Researcher: The target is a bacterial DUF4258 domain-containing protein: MEGTKYFRDMLEERGINPSWVERAITTPEKVEDHDDGTRHFLRRIEEHENRWLRVVVNMRSQPNKAVTAFFDRRMRDKK

The starting binder is a nanobody, numbered sequentially: QVKLQESGGGLVQPGGSLRLSCASSVPFFKRYARGWYRQAPGKQRELVAGIDPGGGISYADSVKGRFTISRDDAKNTVFLQMNSLTTEDTAVYYCNARKLSLLVLTDYWGQGTQVTVSS

A model of the two together, with the target as the first chain:
């Protein structure tokens, strides 16, 4: 599970709780389909100042896997 | 194959009500979040109402107090009761079953049902 460890290490580096990633994917506030074959899941995280977490899933891979997550400052002031 | 099928959409006057149903060919209840999302032209798909795998219920601010999500586990069906509709509720409504396990997304969407609120 080398890719899973890489993703978890990235979350730790960025201060992102893995449960926030699960929440963003299972109950996102917004869902975007992008031309590069990714699907983006966006959710505000209440315990992190209601900041928008963006989780990116590669929809072209088999299986479809989460590949990155970050707080998206471009979404500031959106509801 | 897993299939989600929405029904109950249509044209309704402002102030009216609709009840959406989403039948599933398989049971999702134990490990999946279930939800209703909507998309108006030119806008992102957004959560309307959701039920977490643990049973917690969420609503978008714009529909709270007017819409109610529910489910009937015996029939593998999720419902959205929509009351006090306004023109801002006009959209295609999609039902969803979603799980994330070991970073692997399992994500099922229905084809959508149009809801139009107009005089």
């Amino acid at each position: 599970m080398e890719g899973t460890k890489y993703f978890r290490d990235m979350l730790e580096e960025r201060g992102i709780n893995p449960s926030w990633v699960e929440r963003a994917i299972t109950t996102p506030e917004k869902v975007e389909d992008h031309d590069d074959g990714t699907r983006h899941f966006l959710r505000r995280i209440e315990e992190h100042e209601n900041r928008w977490l963006r989780v990116v899933v590669n929809m072209r891979s088999q299986p479809n896997k989460a590949v990155t997550a970050f707080f998206d400052r471009r979404m500031r002031d959106k509801k | 194959q897993v299939k989600l099928q929405e029904s109950g959409g249509g044209l309704v006057q402002p102030g009216g009500s609709l009840r959406l149903s989403c039948a599933s060919s398989v049971p999702f209840f134990k490990r999946y979040a279930r939800g209703w999302y909507r998309q108006a032209p030119g806008k992102q798909r957004e959560l309307v109402a959701g039920i977490d795998p643990g049973g917690g219920i969420s609503y978008a601010d714009s529909v709270k107090g007017r819409f109610t999500i529910s489910r009937d586990d015996a029939k593998n069906t999720v419902f959205l009761q929509m009351n006090s509709l306004t023109t801002e509720d006009t959209a295609v409504y999609y039902c969803n079953a979603r799980k994330l396990s070991l970073l692997v997304l399992t994500d099922y969407w229905g084809q959508g049902t149009q809801v139009t609120v107009s005089s």

Where do they meet?

Modeller: The nanobody's CDR3 loop covers a largely hydrophobic target patch including F7, I25, F41 and V57, while its framework lies along target P28, E29 and V31. All structures and outcomes here are computed predictions, not assay results.

Researcher: Binder D52, in CDR2, grazes target T27. Would D52->N leave binding unaffected?

Modeller: Yes, predicted binding is essentially unaffected, so the starting design remains the reference. The similarly shaped asparagine brushes target T26 and T27, suggesting the charge matters little.

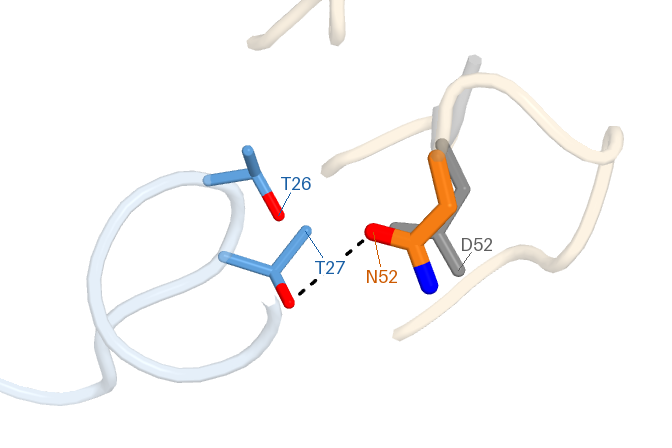
D52->N beside target T26 and T27, with the old side chain gray, the new orange and target residues blue. Throughout, dashed lines are the polar contacts of just the one model drawn; some don't hold up in repeat predictions, and the text doesn't count them.

Researcher: In CDR3, R98 touches target I25, T26 and F41 and hydrogen-bonds to I25's backbone. What consequence does R98->H have?

Modeller: Predicted binding becomes much stronger, making this the reference. Histidine keeps only the I25 contacts. The pose shifts: binder R45 gains a salt bridge to target D33, though nearing positive R39, and binder L47 meets target V31. Contacts with target P28 and K65 diminish. The shorter side chain may let the framework settle better.

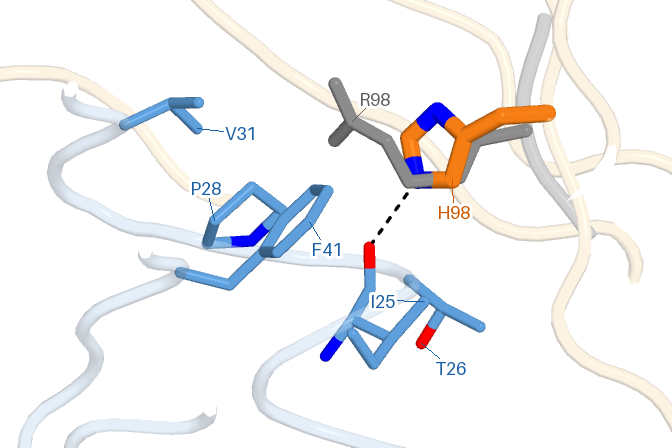
R98->H with target I25, T26 and F41.

Researcher: CDR3's D107 forms a salt bridge with target R39. Is the D107->E candidate a weaker or stronger partner?

Modeller: Stronger, by prediction, and it becomes the reference. The bridge persists, and binder V104 regains target K65. Glutamate's extra carbon probably lets the charges pair more comfortably.

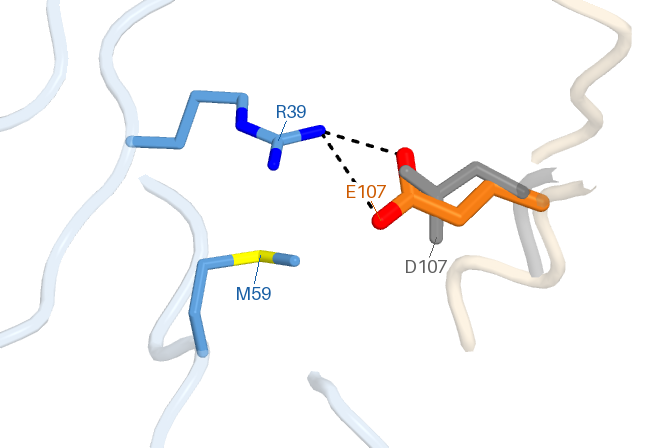
D107->E with target R39 and M59.

Researcher: CDR3's L103 rests against target T4, F7 and A66, bonding backbone to backbone with A66. Is L103->F going to bind worse?

Modeller: Yes, it is predicted to, so leucine stays. The ring keeps F7 and the backbone bond, trading its other packing for target R8, L11, P18 and V21. Elsewhere, binder S58 loses a hydrogen bond to target T27, and binder D61 its salt bridge to target R44. The added bulk may nudge the nanobody aside.

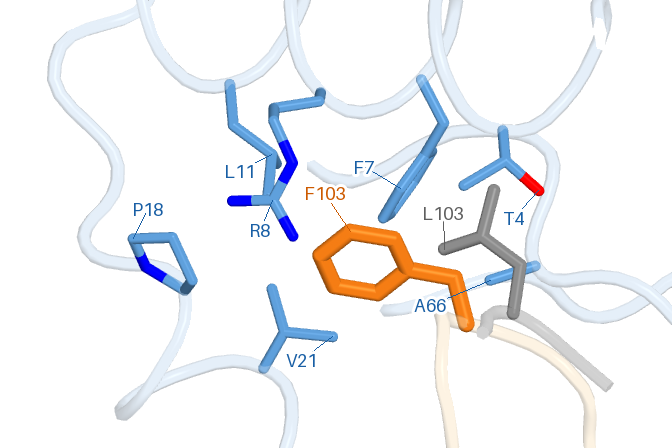
L103->F with target F7, L11, P18 and V21.

Researcher: CDR2's S58 touches target T27 and hydrogen-bonds to the T27 and P28 backbone. Does S58->N hold on more tightly?

Modeller: Seemingly not; its modelled grip loosens, and the reference stands. Asparagine keeps only the P28 bond, and the bridge to target R44 goes. Serine's small hydroxyl probably fits this backbone better.

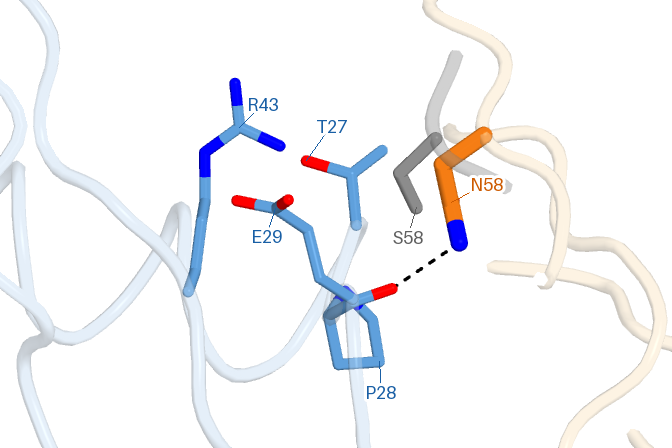
S58->N with target T27 and P28.

Researcher: Would S58->N + L103->F, replacing the serine at target T27 and P28 and the leucine at target F7, leave binding unaffected?

Modeller: No, predicted binding drops, and the pair is not kept. The ring reaches the same helical residues, while asparagine touches target E29 but again misses the T27 bond. Neither mutation appears to rescue the other.

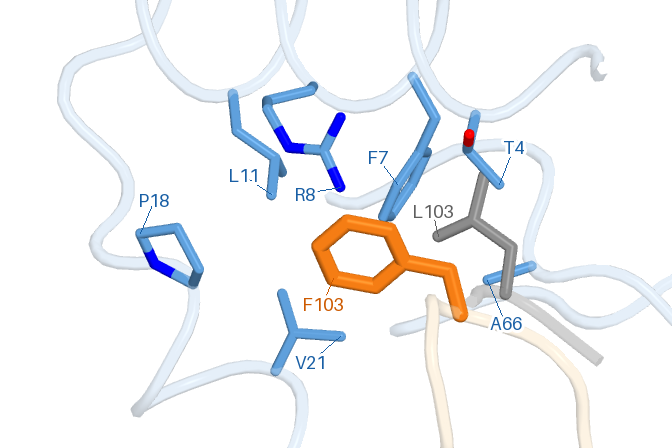
L103->F in the paired candidate, with target F7, L11 and V21.

Researcher: Binder D52 now sits against target T26 and T27. What does D52->T do?

Modeller: Computed binding becomes much weaker, so aspartate stays. Threonine touches the same residues, so contacts don't explain it. Since asparagine is tolerated in the starting design, branching near the backbone is a likelier problem than lost charge.

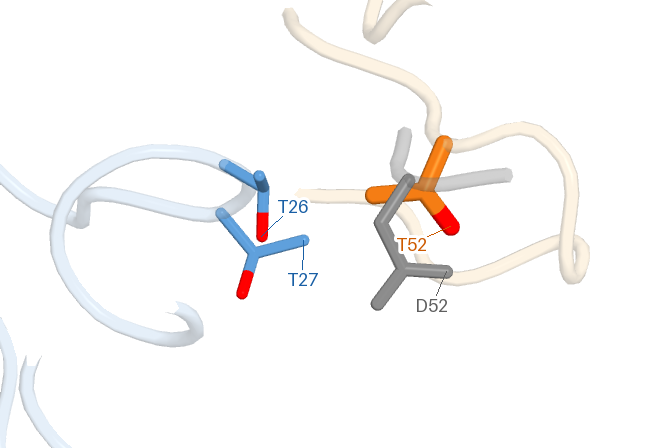
D52->T with target T26 and T27.

Researcher: CDR3's V104 contacts target P63 and K65. Does V104->I make a weaker or stronger partner?

Modeller: Apparently neither, in the prediction, so valine stays. Isoleucine touches only P63, suggesting that the K65 contact contributes little.

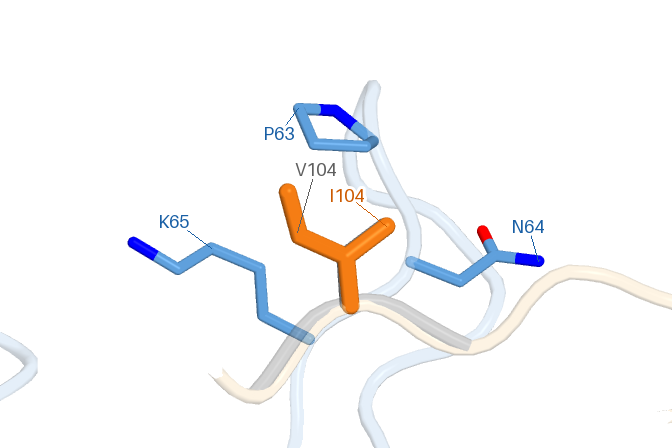
V104->I with target P63, N64 and K65.

Researcher: Binder H98 touches and hydrogen-bonds to target I25, while binder L103 meets target T4, F7 and A66. Will H98->M + L103->F bind worse?

Modeller: No, it is predicted to bind better, and both mutations enter the reference. Methionine leaves I25 for target F41, and phenylalanine covers target F7, L11, P18 and V21, keeping its A66 bond. Binder K64 gains a salt bridge to target E29, and binder L100 reaches target E22. Because L103->F alone is unfavorable, flexible methionine may help accommodate the ring, though its effect alone is unknown.

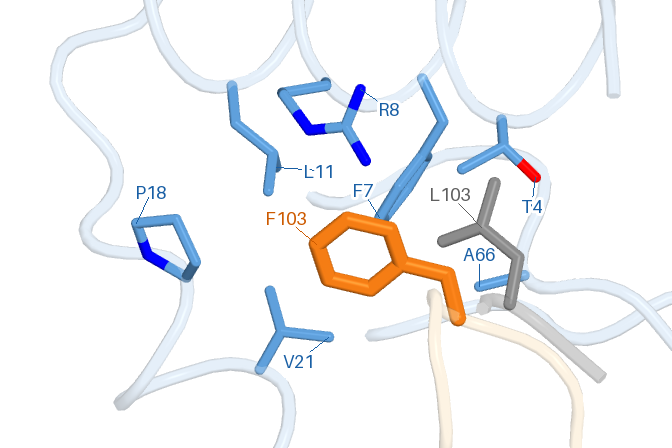
L103->F in the candidate carrying H98->M, with target F7, L11, P18 and V21.

Researcher: In CDR3, L102's backbone bonds to target T4. Binder L105 nestles against target F41, V57 and M59, with a backbone bond to N64. Does L102->I + L105->T hold more tightly?

Modeller: Seemingly not; its predicted grip loosens sharply, and both leucines stay. Isoleucine touches target E22 instead, threonine merely skims target Q62 and N64, and neighboring CDR3 contacts rearrange. Lost hydrophobic packing is a plausible cause, but neither mutation is isolated.

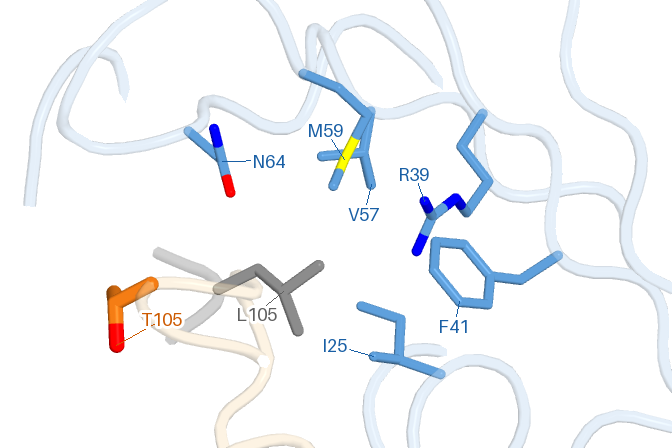
L105->T with target F41, V57, M59 and N64.

Researcher: CDR1's Y32 has no lasting target contact, and binder S58 bonds to target T27 and P28. Would Y32->N + S58->N leave binding unaffected?

Modeller: No, predicted binding drops steeply, leaving the reference unchanged. Binder N32 makes no lasting contact either. The T27 hydrogen bond disappears, as do the bridges to target E29 and R44. Those losses may account for it, though tyrosine could also support the binder's own loops.

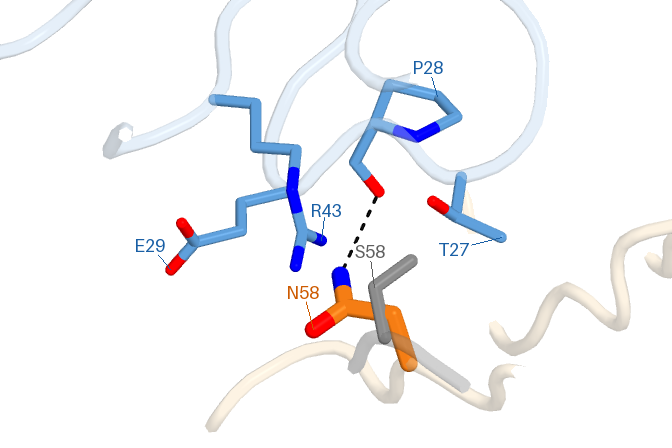
S58->N in the candidate carrying Y32->N, with target T27, P28 and E29.

Researcher: What about S58->D + E107->D, altering the partners of that same target backbone and of target R39?

Modeller: Expected binding becomes much weaker, and neither is kept. The candidate cannot be placed reliably, so its contacts are unknown. Charged aspartate cannot donate a hydrogen bond as serine does, and shortening E107 reverses an earlier gain; either could contribute.

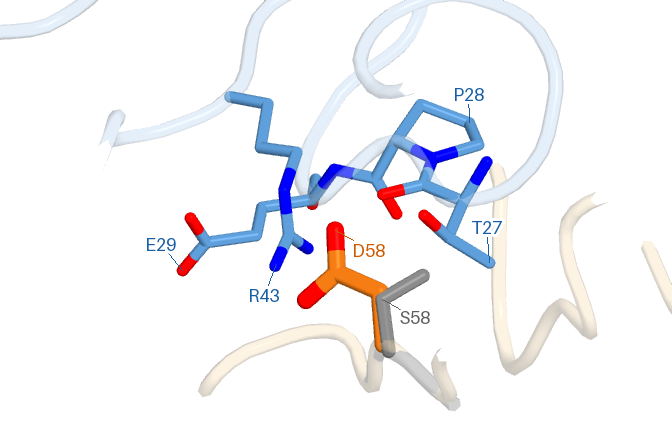
S58->D overlaid on the reference pose, with target T27, P28 and E29.

Researcher: In this reference, does S58->N alone, replacing the serine bonded to target T27 and P28, make a weaker or stronger partner?

Modeller: Much weaker, by prediction, so serine stays. Asparagine touches T27 but bonds only to P28, and the framework loses its bridge to target D33 and some packing against V31. Distant losses vary among the asparagine candidates, making the consistently missing T27 bond the likelier cause.

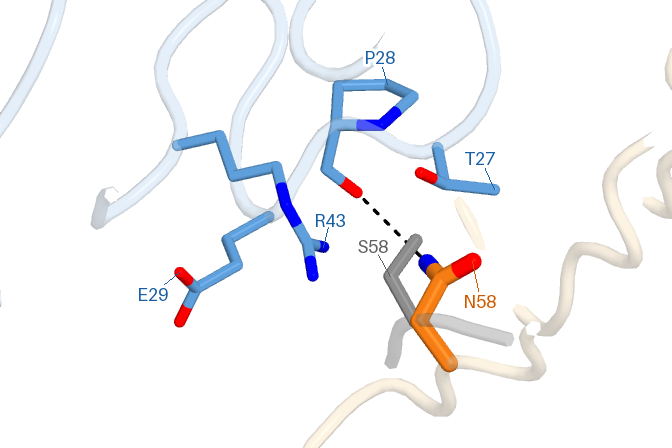
S58->N with target T27, P28, E29 and R43.

Researcher: Beside that serine, binder I57 lightly brushes target T27 and R43. Will I57->T + S58->N bind worse?

Modeller: Yes, far worse in the prediction, and the reference holds. Threonine finds no stable contact, asparagine again lacks the T27 bond, and the bridge to target R44 goes. S58->N could explain this by itself.

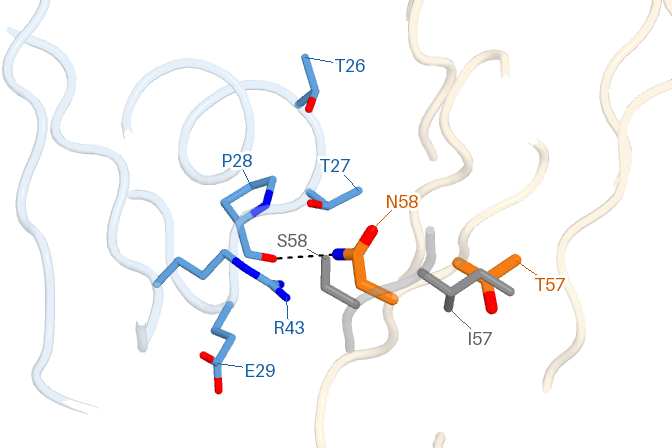
I57->T + S58->N with target T27, P28 and R43.

Researcher: CDR2's I51 grazes target T26 and T27, while binder L105 lies against target F41, V57 and M59. Does I51->V + L105->G hold more tightly?

Modeller: Seemingly not; its modelled grip loosens greatly, so neither carries forward. Valine grazes the same residues. Glycine keeps the backbone bond to target N64 but loses all the packing, the probable cause, although the mutations are not separated.

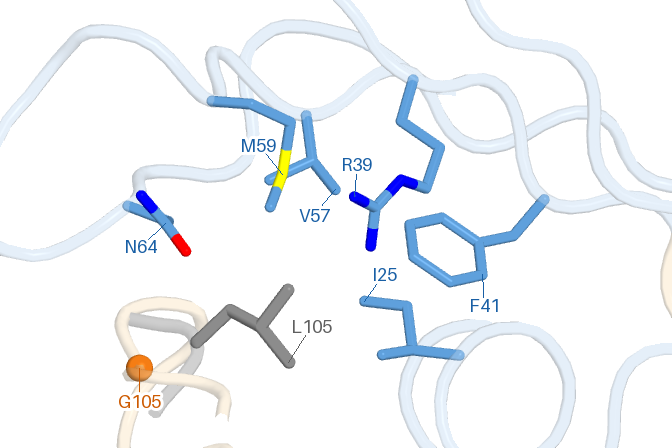
L105->G with target F41, V57 and M59.

Researcher: Binder M98 touches target F41, and binder E107 pairs with target R39. Would M98->W + E107->W leave binding unaffected?

Modeller: No, predicted binding falls sharply, and the reference stays. No dependable pose emerges to explain it. Two bulky rings may crowd the interface, and tryptophan cannot form the salt bridge.

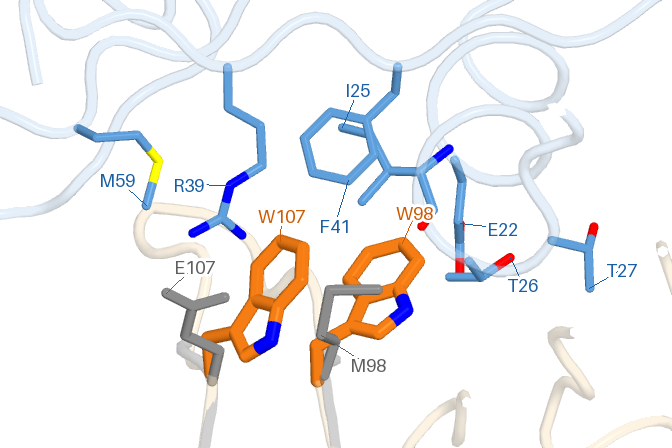
M98->W + E107->W overlaid on the reference pose, with target I25, R39 and F41.

Researcher: Which design comes out best?

Modeller: The one carrying R98->M + L103->F + D107->E, predicted to bind far better than the start: QVKLQESGGGLVQPGGSLRLSCASSVPFFKRYARGWYRQAPGKQRELVAGIDPGGGISYADSVKGRFTISRDDAKNTVFLQMNSLTTEDTAVYYCNAMKLSLFVLTEYWGQGTQVTVSS

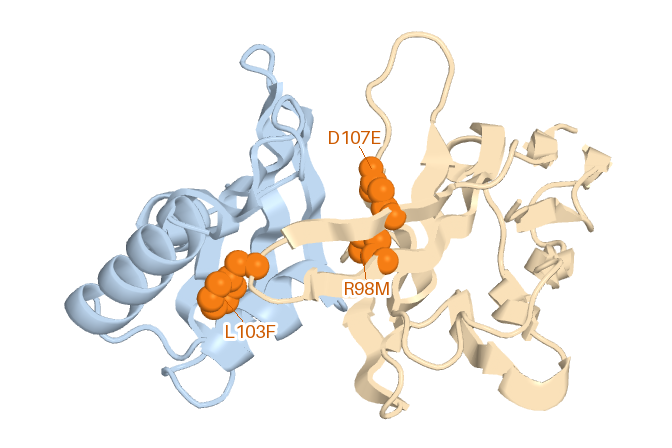
The final complex, with the target pale blue, the binder pale orange and the side chains from R98->M + L103->F + D107->E as orange spheres.

Researcher: What does this target want from a binder?

Modeller: The predictions favor a hydrophobic CDR3 whose backbone bonds to target N64 and A66. Leucine at binder position 105 covers target F41, V57 and M59, while phenylalanine at binder 103 suits the helical patch when methionine accompanies it at 98. Around these, they favor glutamate at binder 107 for target R39, a small serine at binder 58 for the target's T27 and P28 backbone, and unbranched aspartate at binder 52. Framework L47 adds packing, and R45, D61 and K64 supply salt bridges.

They disfavor threonine at binder 52, asparagine at 58, and combinations that shrink 105 or put tryptophans at 98 and 107.